# Fitting a minibinder to the loops of pathogenesis-related protein 1

A protein surface rich in glycine, serine and proline poses an awkward chemical problem. Much of what it offers is backbone, whose polar groups need new hydrogen-bond partners when water is displaced, and its larger side chains are scattered among loops and strands. Our site on pathogenesis-related protein 1, from Brassicales, is such a surface, and the design facing it is a 79-residue minibinder.

Target sequence: MFHKVAIETLVLLLLINYLTQIDVSSAQYSQYPQSHEYPDSYLRPHNAARAAVKVKPLRWDFGIATVAQDYANHLASGPCSLEHSSGPYGENLAFGSGDMSAAQAVAMWVHEKSYYDFYSNSCHGPACGHYTQVVWRGSARLGCGKAKCNNGASIVVCNYDPAGNYIGARPY

Starting binder: MKARSEPLTYFVEVPESMSDEEIKAIGGEAFIKMMGSSVTDLDEYDVKLTVVPPEHVPRPPAEGHKHVKISFDKKEPAQ

Folding the sequences together gives this model.
């Protein structure tokens, strides 16, 4: 009888301690700016576009995603504008004047397919080079990050390994 | 909401001895080709070359070659 009461009391104390640690940790993280999307928010629209042209899906790489997130933070805290990194990966950038989702950024890049002529491997619109990176057959790993600028704008960075858009090669 | 993505990157494997000017010319031709029917003045873009370290390329470069990342970043409009 007393064993049951002692166990229940211990379980309750452990639950309280667990909840208080979680609450403190959440408060600490909520003080930092976070413009964060789950990997599938980037992966799924990439891989839908790749499947449409019979190219193997990308896989998420958390190391590459850390690089992309750090660079997104750098651009957002500094110029709040698009400039390519000096990193070794293929790279797509997007800017939104408000809160731009991962899906919106990828959709904008994929929309360039409407200007892309596969037969001639040429572009009949403003740009196609973001789309060709999305569907680049030789690329295997994806990592992306998003950051919010002080003015409320969003920057999205996606990095690709191996890099695509090799001159003289076709995306698929 | 306004959205844009205009900066582009390209990659090339070239002889180690190739000059920056030659590499930029190759990149400029590719950039124009991928801009399609849009008339774009290359002088509107800052062109940056980055040699890709061998550990970051998917295959070892051919002997005497390097991989170069070519970035096109649109210049800030005059205020």
């Amino acid at each position: 009888m007393f064993h049951k009461v002692a166990i229940e009391t211990l379980v309750l104390l452990l639950l309280i301690n667990y909840l208080t640690q979680i609450d403190v940790s959440s408060a600490q993280y909520s003080q930092y700016p976070q413009s964060h999307e789950y990997p599938d928010s980037y992966l799924r629209p990439h891989n839908a576009a790749r499947a449409a042209v019979k190219v193997k899906p990308l896989r998420w790489d958390f190391g590459i995603a850390t690089v992309a997130q750090d660079y997104a933070n750098h651009l957002a805290s500094g110029p709040c504008s698009l400039e390519h990194s000096s990193g070794p990966y293929g790279e797509n950038l997007a800017f939104g004047s408000g809160d731009m989702s991962a899906a919106q950024a990828v959709a904008m890049w994929v929309h360039e397919k409407s200007y892309y002529d596969f037969y001639s491997n040429s572009c009949h619109g403003p740009a196609c080079g973001h789309y060709t990176q999305v569907v680049w057959r030789g690329s295997a790993r994806l990592g992306c990050g998003k950051a919010k600028c002080n003015n409320g704008a969003s920057i999205v960075v996606c990095n690709y390994d191996p890099a695509g858009n090799y001159i003289g090669a076709r995306p698929y | 909401m306004k959205a844009r993505s205009e900066p582009l990157t390209y990659f090339v494997e070239v002889p180690e001895s190739m000059s920056d000017e030659e590499i930029k010319a190759i990149g400029g031709e590719a950039f124009i080709k991928m801009m399609g029917s849009s008339v774009t003045d290359l002088d509107e873009y800052d062109v940056k070359l980055t040699v890709v370290p061998p550990e970051h390329v998917p295959r070892p470069p051919a002997e005497g070659h390097k991989h170069v990342k070519i970035s096109f970043d649109k210049k800030e409009p005059a205020q």

The binder's N-terminal loop runs past target Ser97, Phe95 and His130. Its strands meet the regions around target His84 and Asn165, and its first helix reaches target Ile167 and Cys128.

Each trial mutates the best design so far, called the baseline. All structures and binding outcomes here are computed, and none has been measured.

## 1. Arg4Gln

Modelling Arg4Gln suggests essentially unchanged binding. In the binder's N-terminal loop, Arg4 rests against target Phe95 and shares a backbone hydrogen bond with it. Glutamine keeps the bond but loses the packing, while binder Ser5 gains a hydrogen bond to the backbone of target Leu93. Either arginine's packing is worth little or the changes may cancel. The baseline keeps Arg4.

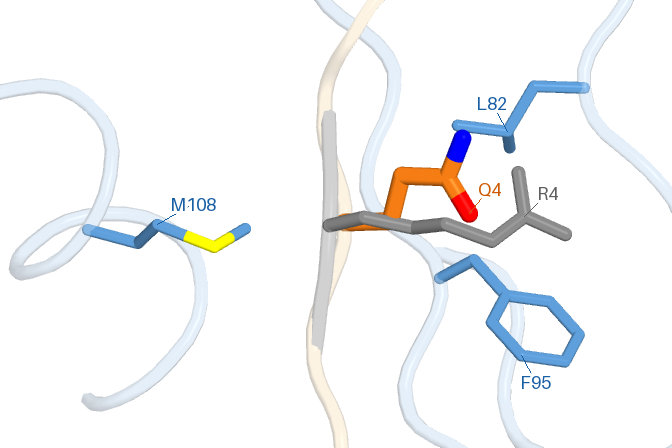
Arg4Gln, with the old side chain in gray, the new one in orange and target Leu82, Phe95 and Met108 in blue. Dashes in these pictures mark polar contacts in a single prediction; the text counts only contacts that most of the models share.

## 2. Ser71Thr

For Ser71Thr, the predicted effect on complex formation is negligible. Both residues lie against target His84 from the binder's third strand. Threonine retains the hydroxyl and adds a methyl group, which finds no new partner. Ser71 stays.

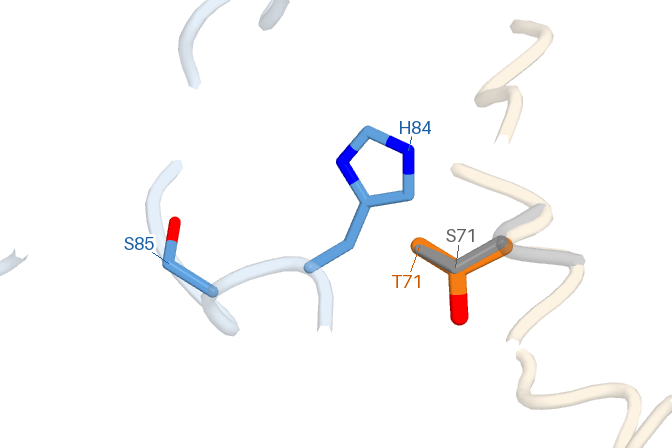
Ser71Thr beside target His84 and Ser85.

## 3. Met1Ala

Met1Ala registers as probably neutral for predicted affinity. At the binder's tip, methionine spreads across target Gly96, Ser97, Gly98 and Met100, whereas alanine only grazes Ser97 and Gly98. Chain ends are often mobile, which may explain why this packing is dispensable. The baseline keeps Met1.

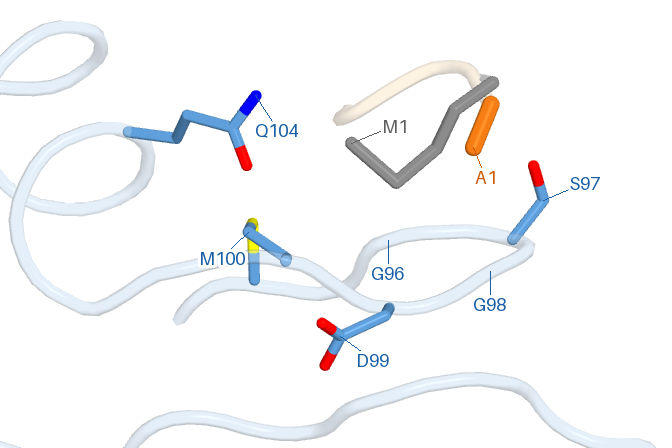
Met1Ala with target Gly96 through Met100 and Gln104.

## 4. Thr50Glu

The calculation for Thr50Glu points to much the same binding. Threonine, in the binder's second strand, just brushes target Ser86, and the longer glutamate settles against it. Its carboxylate gains no salt bridge or hydrogen bond with the target, so the extra reach seems to buy little. Thr50 remains.

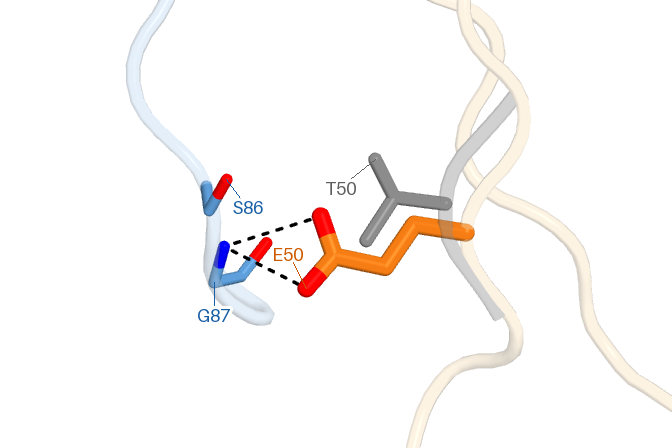
Thr50Glu near target Ser86 and Gly87.

## 5. Ser37Leu

Ser37Leu makes no clear difference to predicted complex formation. This binder loop serine skims target Gly125, but leucine finds no lasting contact, and binder Met34 stops packing against target Cys128. A hydrophobic side chain presumably has little to offer without a surface to cover. The mutation is dropped.

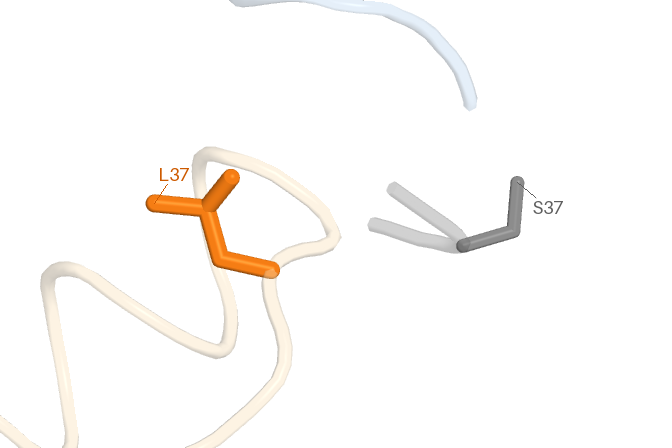
Ser37Leu, with the old binder laid onto the new pose and no target residue close enough to draw.

## 6. Ser38Ala

Ser38Ala is expected to leave affinity about where it was. In the same binder loop, alanine turns a glancing contact with target Pro126 into packing. A methyl group suits proline's nonpolar ring, but the added contact is apparently too small to matter. Ser38 stays.

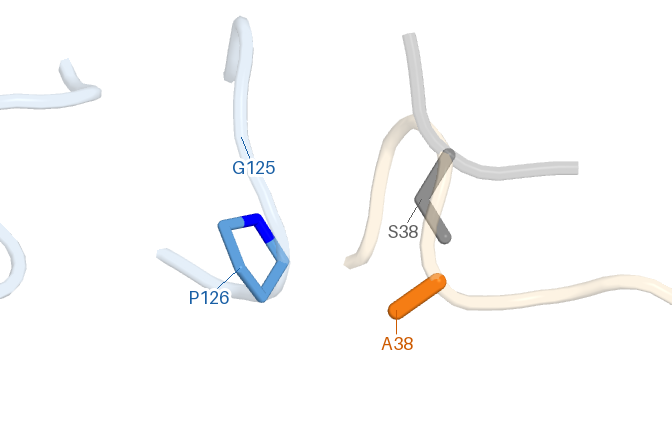
Ser38Ala next to target Gly125 and Pro126.

## 7. Ile26Val

Modelling Ile26Val indicates similar binding. From the binder's first helix, both side chains lean on target Ile167. Valine is one carbon smaller but still branched and hydrophobic, which seems sufficient here. The starting design is still the baseline.

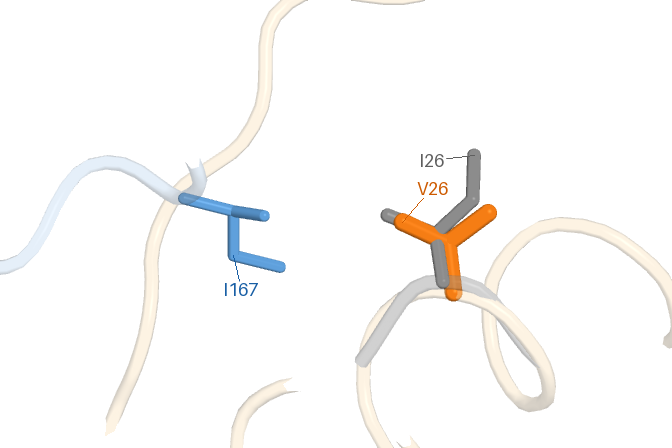
Ile26Val beside target Ile167.

## 8. Arg4Phe

The predicted consequence of Arg4Phe for complex formation is a large gain. Phenylalanine preserves the backbone hydrogen bond and packing with target Phe95, and it also reaches target Leu82. Elsewhere, binder Pro77 comes to rest on target Ser81.

Target Leu82 and Phe95 offer a nonpolar patch, and a broad, flat ring probably covers it better than a flexible chain with a charged or polar end. Arg4Phe joins the baseline.

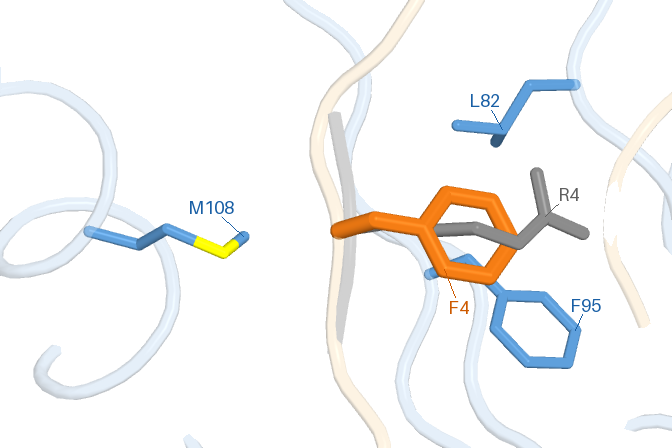
Arg4Phe with target Leu82, Phe95 and Met108.

## 9. Ala3Pro

Ala3Pro is flagged for a predicted loss of affinity. In the baseline, this N-terminal alanine makes only faint contact with target Phe95, Gly96, Met100 and Met108. Proline presses against the last three, and binder Ser5, Tyr10 and Phe11 gain packing too.

However, binder Met1 loses its packing on target Gly96, Gly98 and Met100. Since trimming Met1 was tolerated earlier, that alone is a weak explanation, and proline's restricted backbone may simply suit this loop poorly. Ala3 stays.

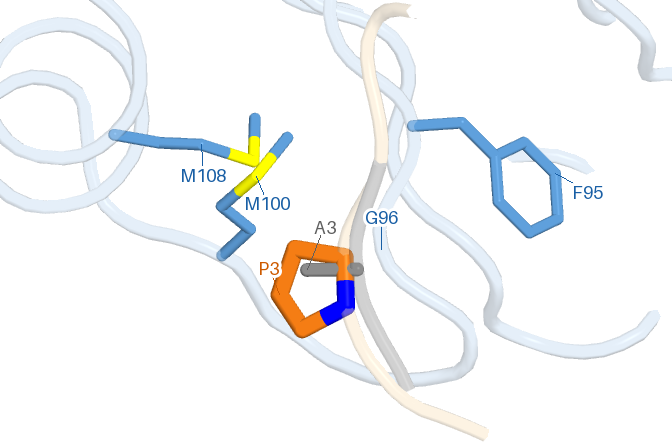
Ala3Pro among target Phe95, Gly96, Met100 and Met108.

## 10. Tyr10Phe

The calculation for Tyr10Phe suggests better binding. Either ring lies against target Ile167 from the binder's first strand, so the differences appear elsewhere. Binder Phe11 gains packing with target Tyr89, binder Val12 meets target Ile167, and binder Lys33 forms a backbone hydrogen bond with target Cys123.

Removing the hydroxyl while keeping the ring may let the strand and helix settle more closely around this hydrophobic spot. The baseline becomes Arg4Phe+Tyr10Phe.

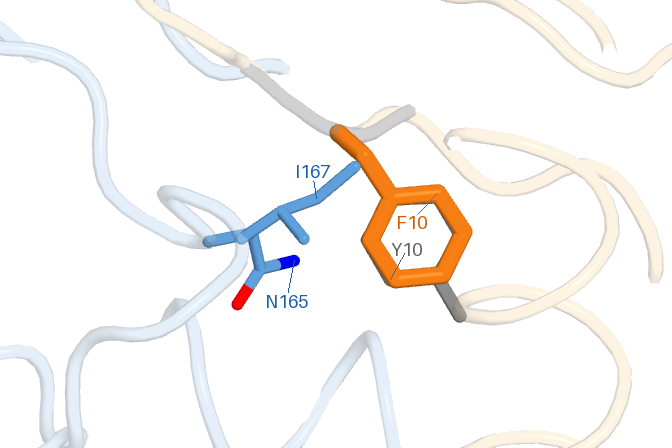
Tyr10Phe near target Asn165 and Ile167.

## 11. Gly36Pro

Gly36Pro has little computed effect on complex formation. The binder's loop glycine lightly touches target Cys123 and Gly125. Proline makes firmer contact with that cysteine, but binder Val52 loses its packing on target Pro88, perhaps an even trade. Gly36 remains.

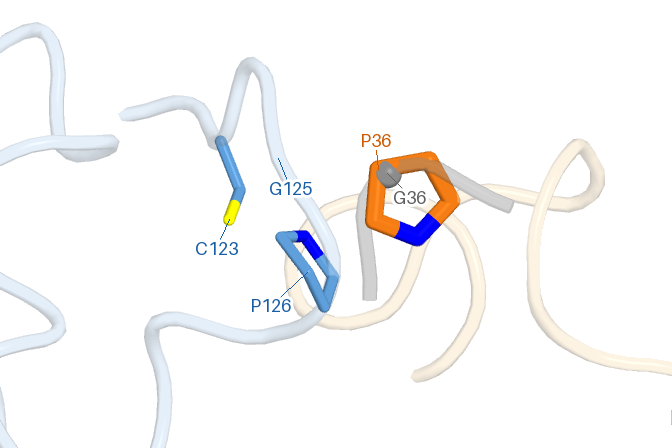
Gly36Pro with target Cys123, Gly125 and Pro126.

## 12. Lys33Arg

Lys33Arg looks neutral for predicted affinity. On the binder's first helix, arginine retains lysine's packing with target Ser122 and its backbone bond to target Cys123. It also lies against target Asn121 and hydrogen-bonds to its backbone, though that bond may only replace one with water. The baseline keeps Lys33.

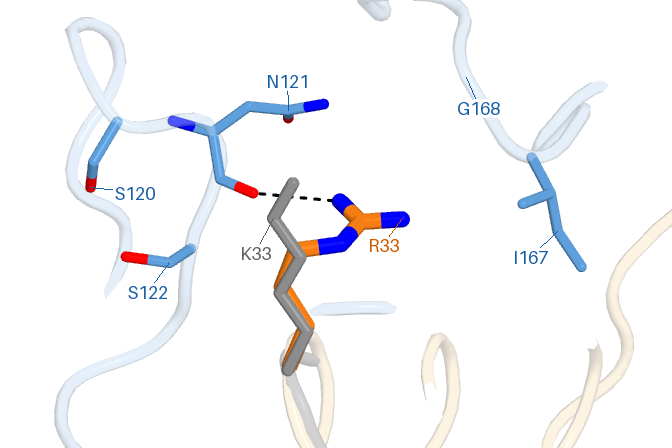
Lys33Arg near target Ser120, Asn121, Ser122, Ile167 and Gly168.

## 13. Thr50Ala

Modelling Thr50Ala suggests no real change in binding. Threonine packs against target Ser86 in the current baseline, and alanine hardly reaches it. With both longer and shorter replacements tolerated, this strand position seems undemanding. Binder Phe4 also loses its packing on target Leu82, a caution against attributing that ring's whole benefit to one contact. Thr50 stays.

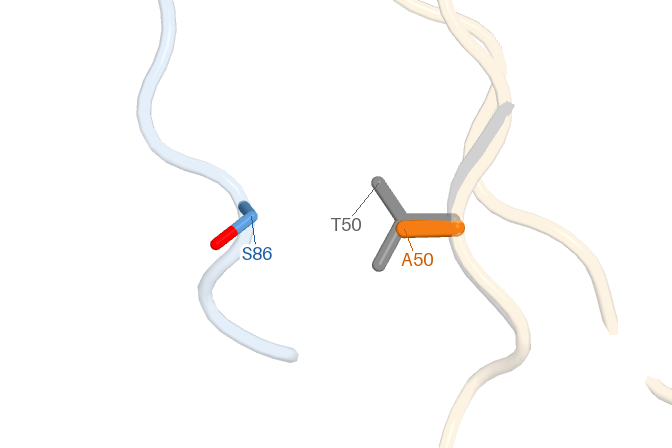
Thr50Ala beside target Ser86.

## 14. Phe10Ala

For Phe10Ala, the predicted effect on complex formation is a loss. Alanine still contacts target Ile167, but binder Lys33 loses its backbone bond to target Cys123 and binder Val52 slips off target Pro88. New hydrogen bonds from binder Ser37 and Ser38 to target Gly125 and Pro126 evidently fail to compensate. The ring's bulk may help position the surrounding interface, and Phe10 is retained.

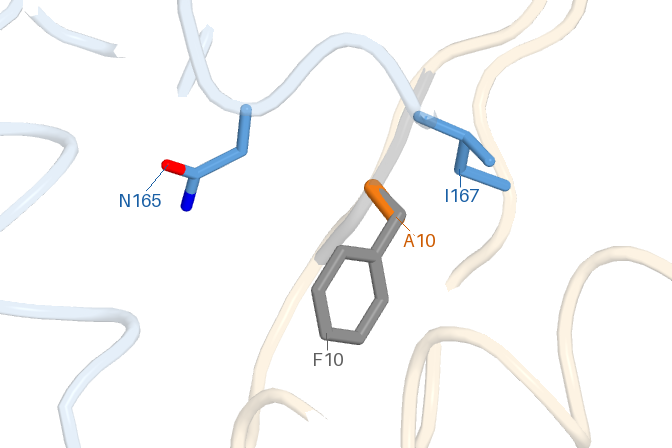
Phe10Ala with target Asn165 and Ile167.

## 15. Lys2Pro

Lys2Pro comes with an expected drop in affinity. In the binder's N-terminal loop, Lys2 uses its backbone to hydrogen-bond with target Ser97. Proline loses those bonds, and binder Met1 gives up packing on target Gly96, Gly98 and Met100. Proline has no backbone NH to donate, a likely reason it fits badly here. Lys2 stays.

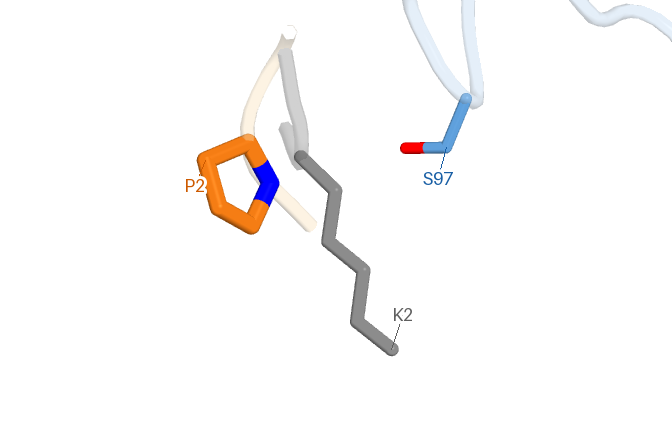
Lys2Pro next to target Ser97.

## 16. Pro7Ser

The calculation for Pro7Ser indicates roughly unchanged binding. Just before the binder's first strand, proline nestles against target Leu82, His84 and Leu93. Serine gives up that packing, bonds to target His84 through its side chain instead of its backbone, and keeps the backbone bond to target His130.

Meanwhile, binder Ser5 gains hydrogen bonds to target Leu93, Trp109 and His130, and binder Asp73 no longer sits close to the like charge of target Glu83. These polar changes may balance the lost packing. Pro7 remains.

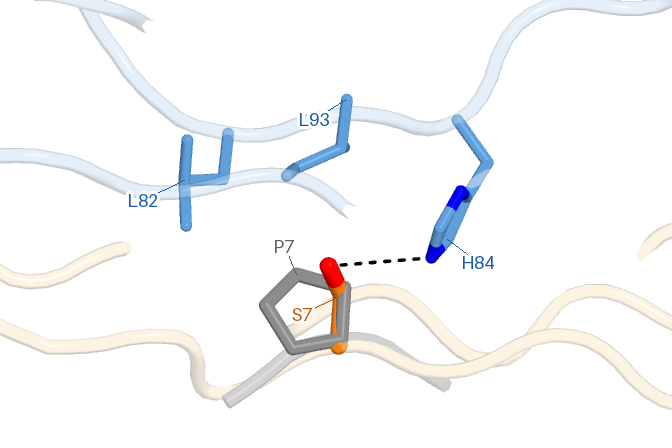
Pro7Ser among target Leu82, His84 and Leu93.

## 17. Asp73Thr

Asp73Thr is predicted to set complex formation back. From the binder's third strand, aspartate contacts target Glu83 and His84 and hydrogen-bonds to the His84 backbone. Threonine removes the pairing of negative charges, but keeps only the packing with Glu83.

Binder Pro77 also leaves target Ser81, while binder Ser38 gains a bond to the backbone of target Pro126. Aspartate's hold on this loop seems to outweigh any repulsion, and it stays in the baseline.

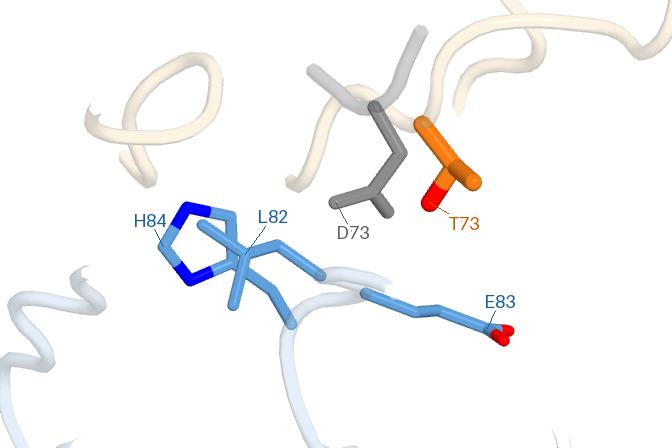
Asp73Thr beside target Leu82, Glu83 and His84.

## 18. Phe4Leu

Phe4Leu registers as a loss in predicted affinity. Leucine keeps the backbone bond to target Phe95 but packs against neither Phe95 nor Leu82. Binder Val52 and Pro77 also lose their packing on target Pro88 and Ser81, although binder Ser5 gains hydrogen bonds. Hydrophobicity alone appears insufficient at this loop position, where the ring's reach and flat face probably matter. Phe4 is retained.

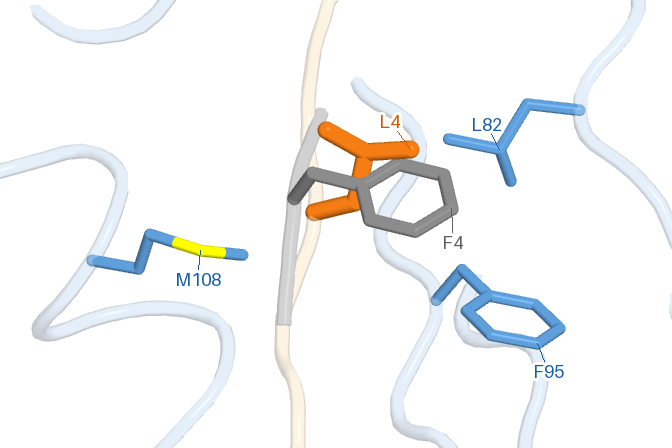
Phe4Leu with target Leu82, Phe95 and Met108.

## The resulting design

The best design overall is Arg4Phe+Tyr10Phe. It is predicted to bind far better than the start, and its interface is modelled with confidence.

Final binder: MKAFSEPLTFFVEVPESMSDEEIKAIGGEAFIKMMGSSVTDLDEYDVKLTVVPPEHVPRPPAEGHKHVKISFDKKEPAQ

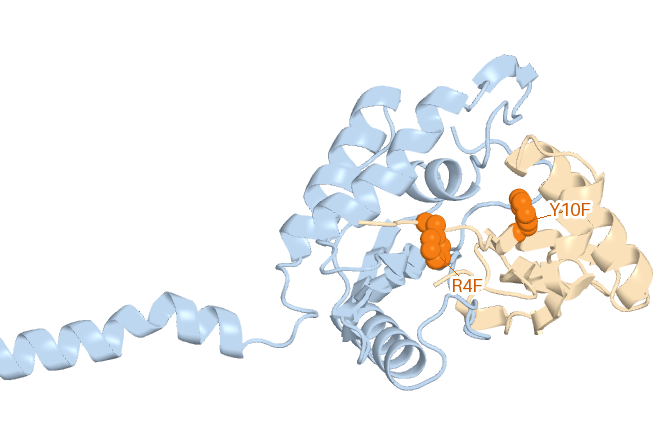
The whole final complex, with the target in pale blue, the binder in pale orange and the side chains from Arg4Phe+Tyr10Phe as orange spheres.

## What this target wants from a binder

The predictions favor phenylalanine at two binder positions. At position 4, facing target Phe95 and Leu82, it does far better than arginine and better than leucine. At position 10, against target Ile167, it beats both tyrosine and alanine, suggesting a need for bulk without a polar tip.

They also favor preserving hydrogen bonds to the target's backbone. That means a free backbone NH at binder position 2 for target Ser97, and aspartate over threonine at binder position 73 for target His84, despite the acidic neighbor. Binder Leu8, Phe11 and Lys69 also make hydrogen bonds across the modelled interface, but their preferences are untested.

Binder positions 1, 7, 26, 33, 36 to 38, 50 and 71 tolerate the substitutions tried without clear benefit, so an extra contact alone is a poor guide. For predicted binding, the changes to avoid are proline at position 2 or 3, trading either phenylalanine for a smaller aliphatic side chain, and removing Asp73's charge at the cost of its hydrogen bond.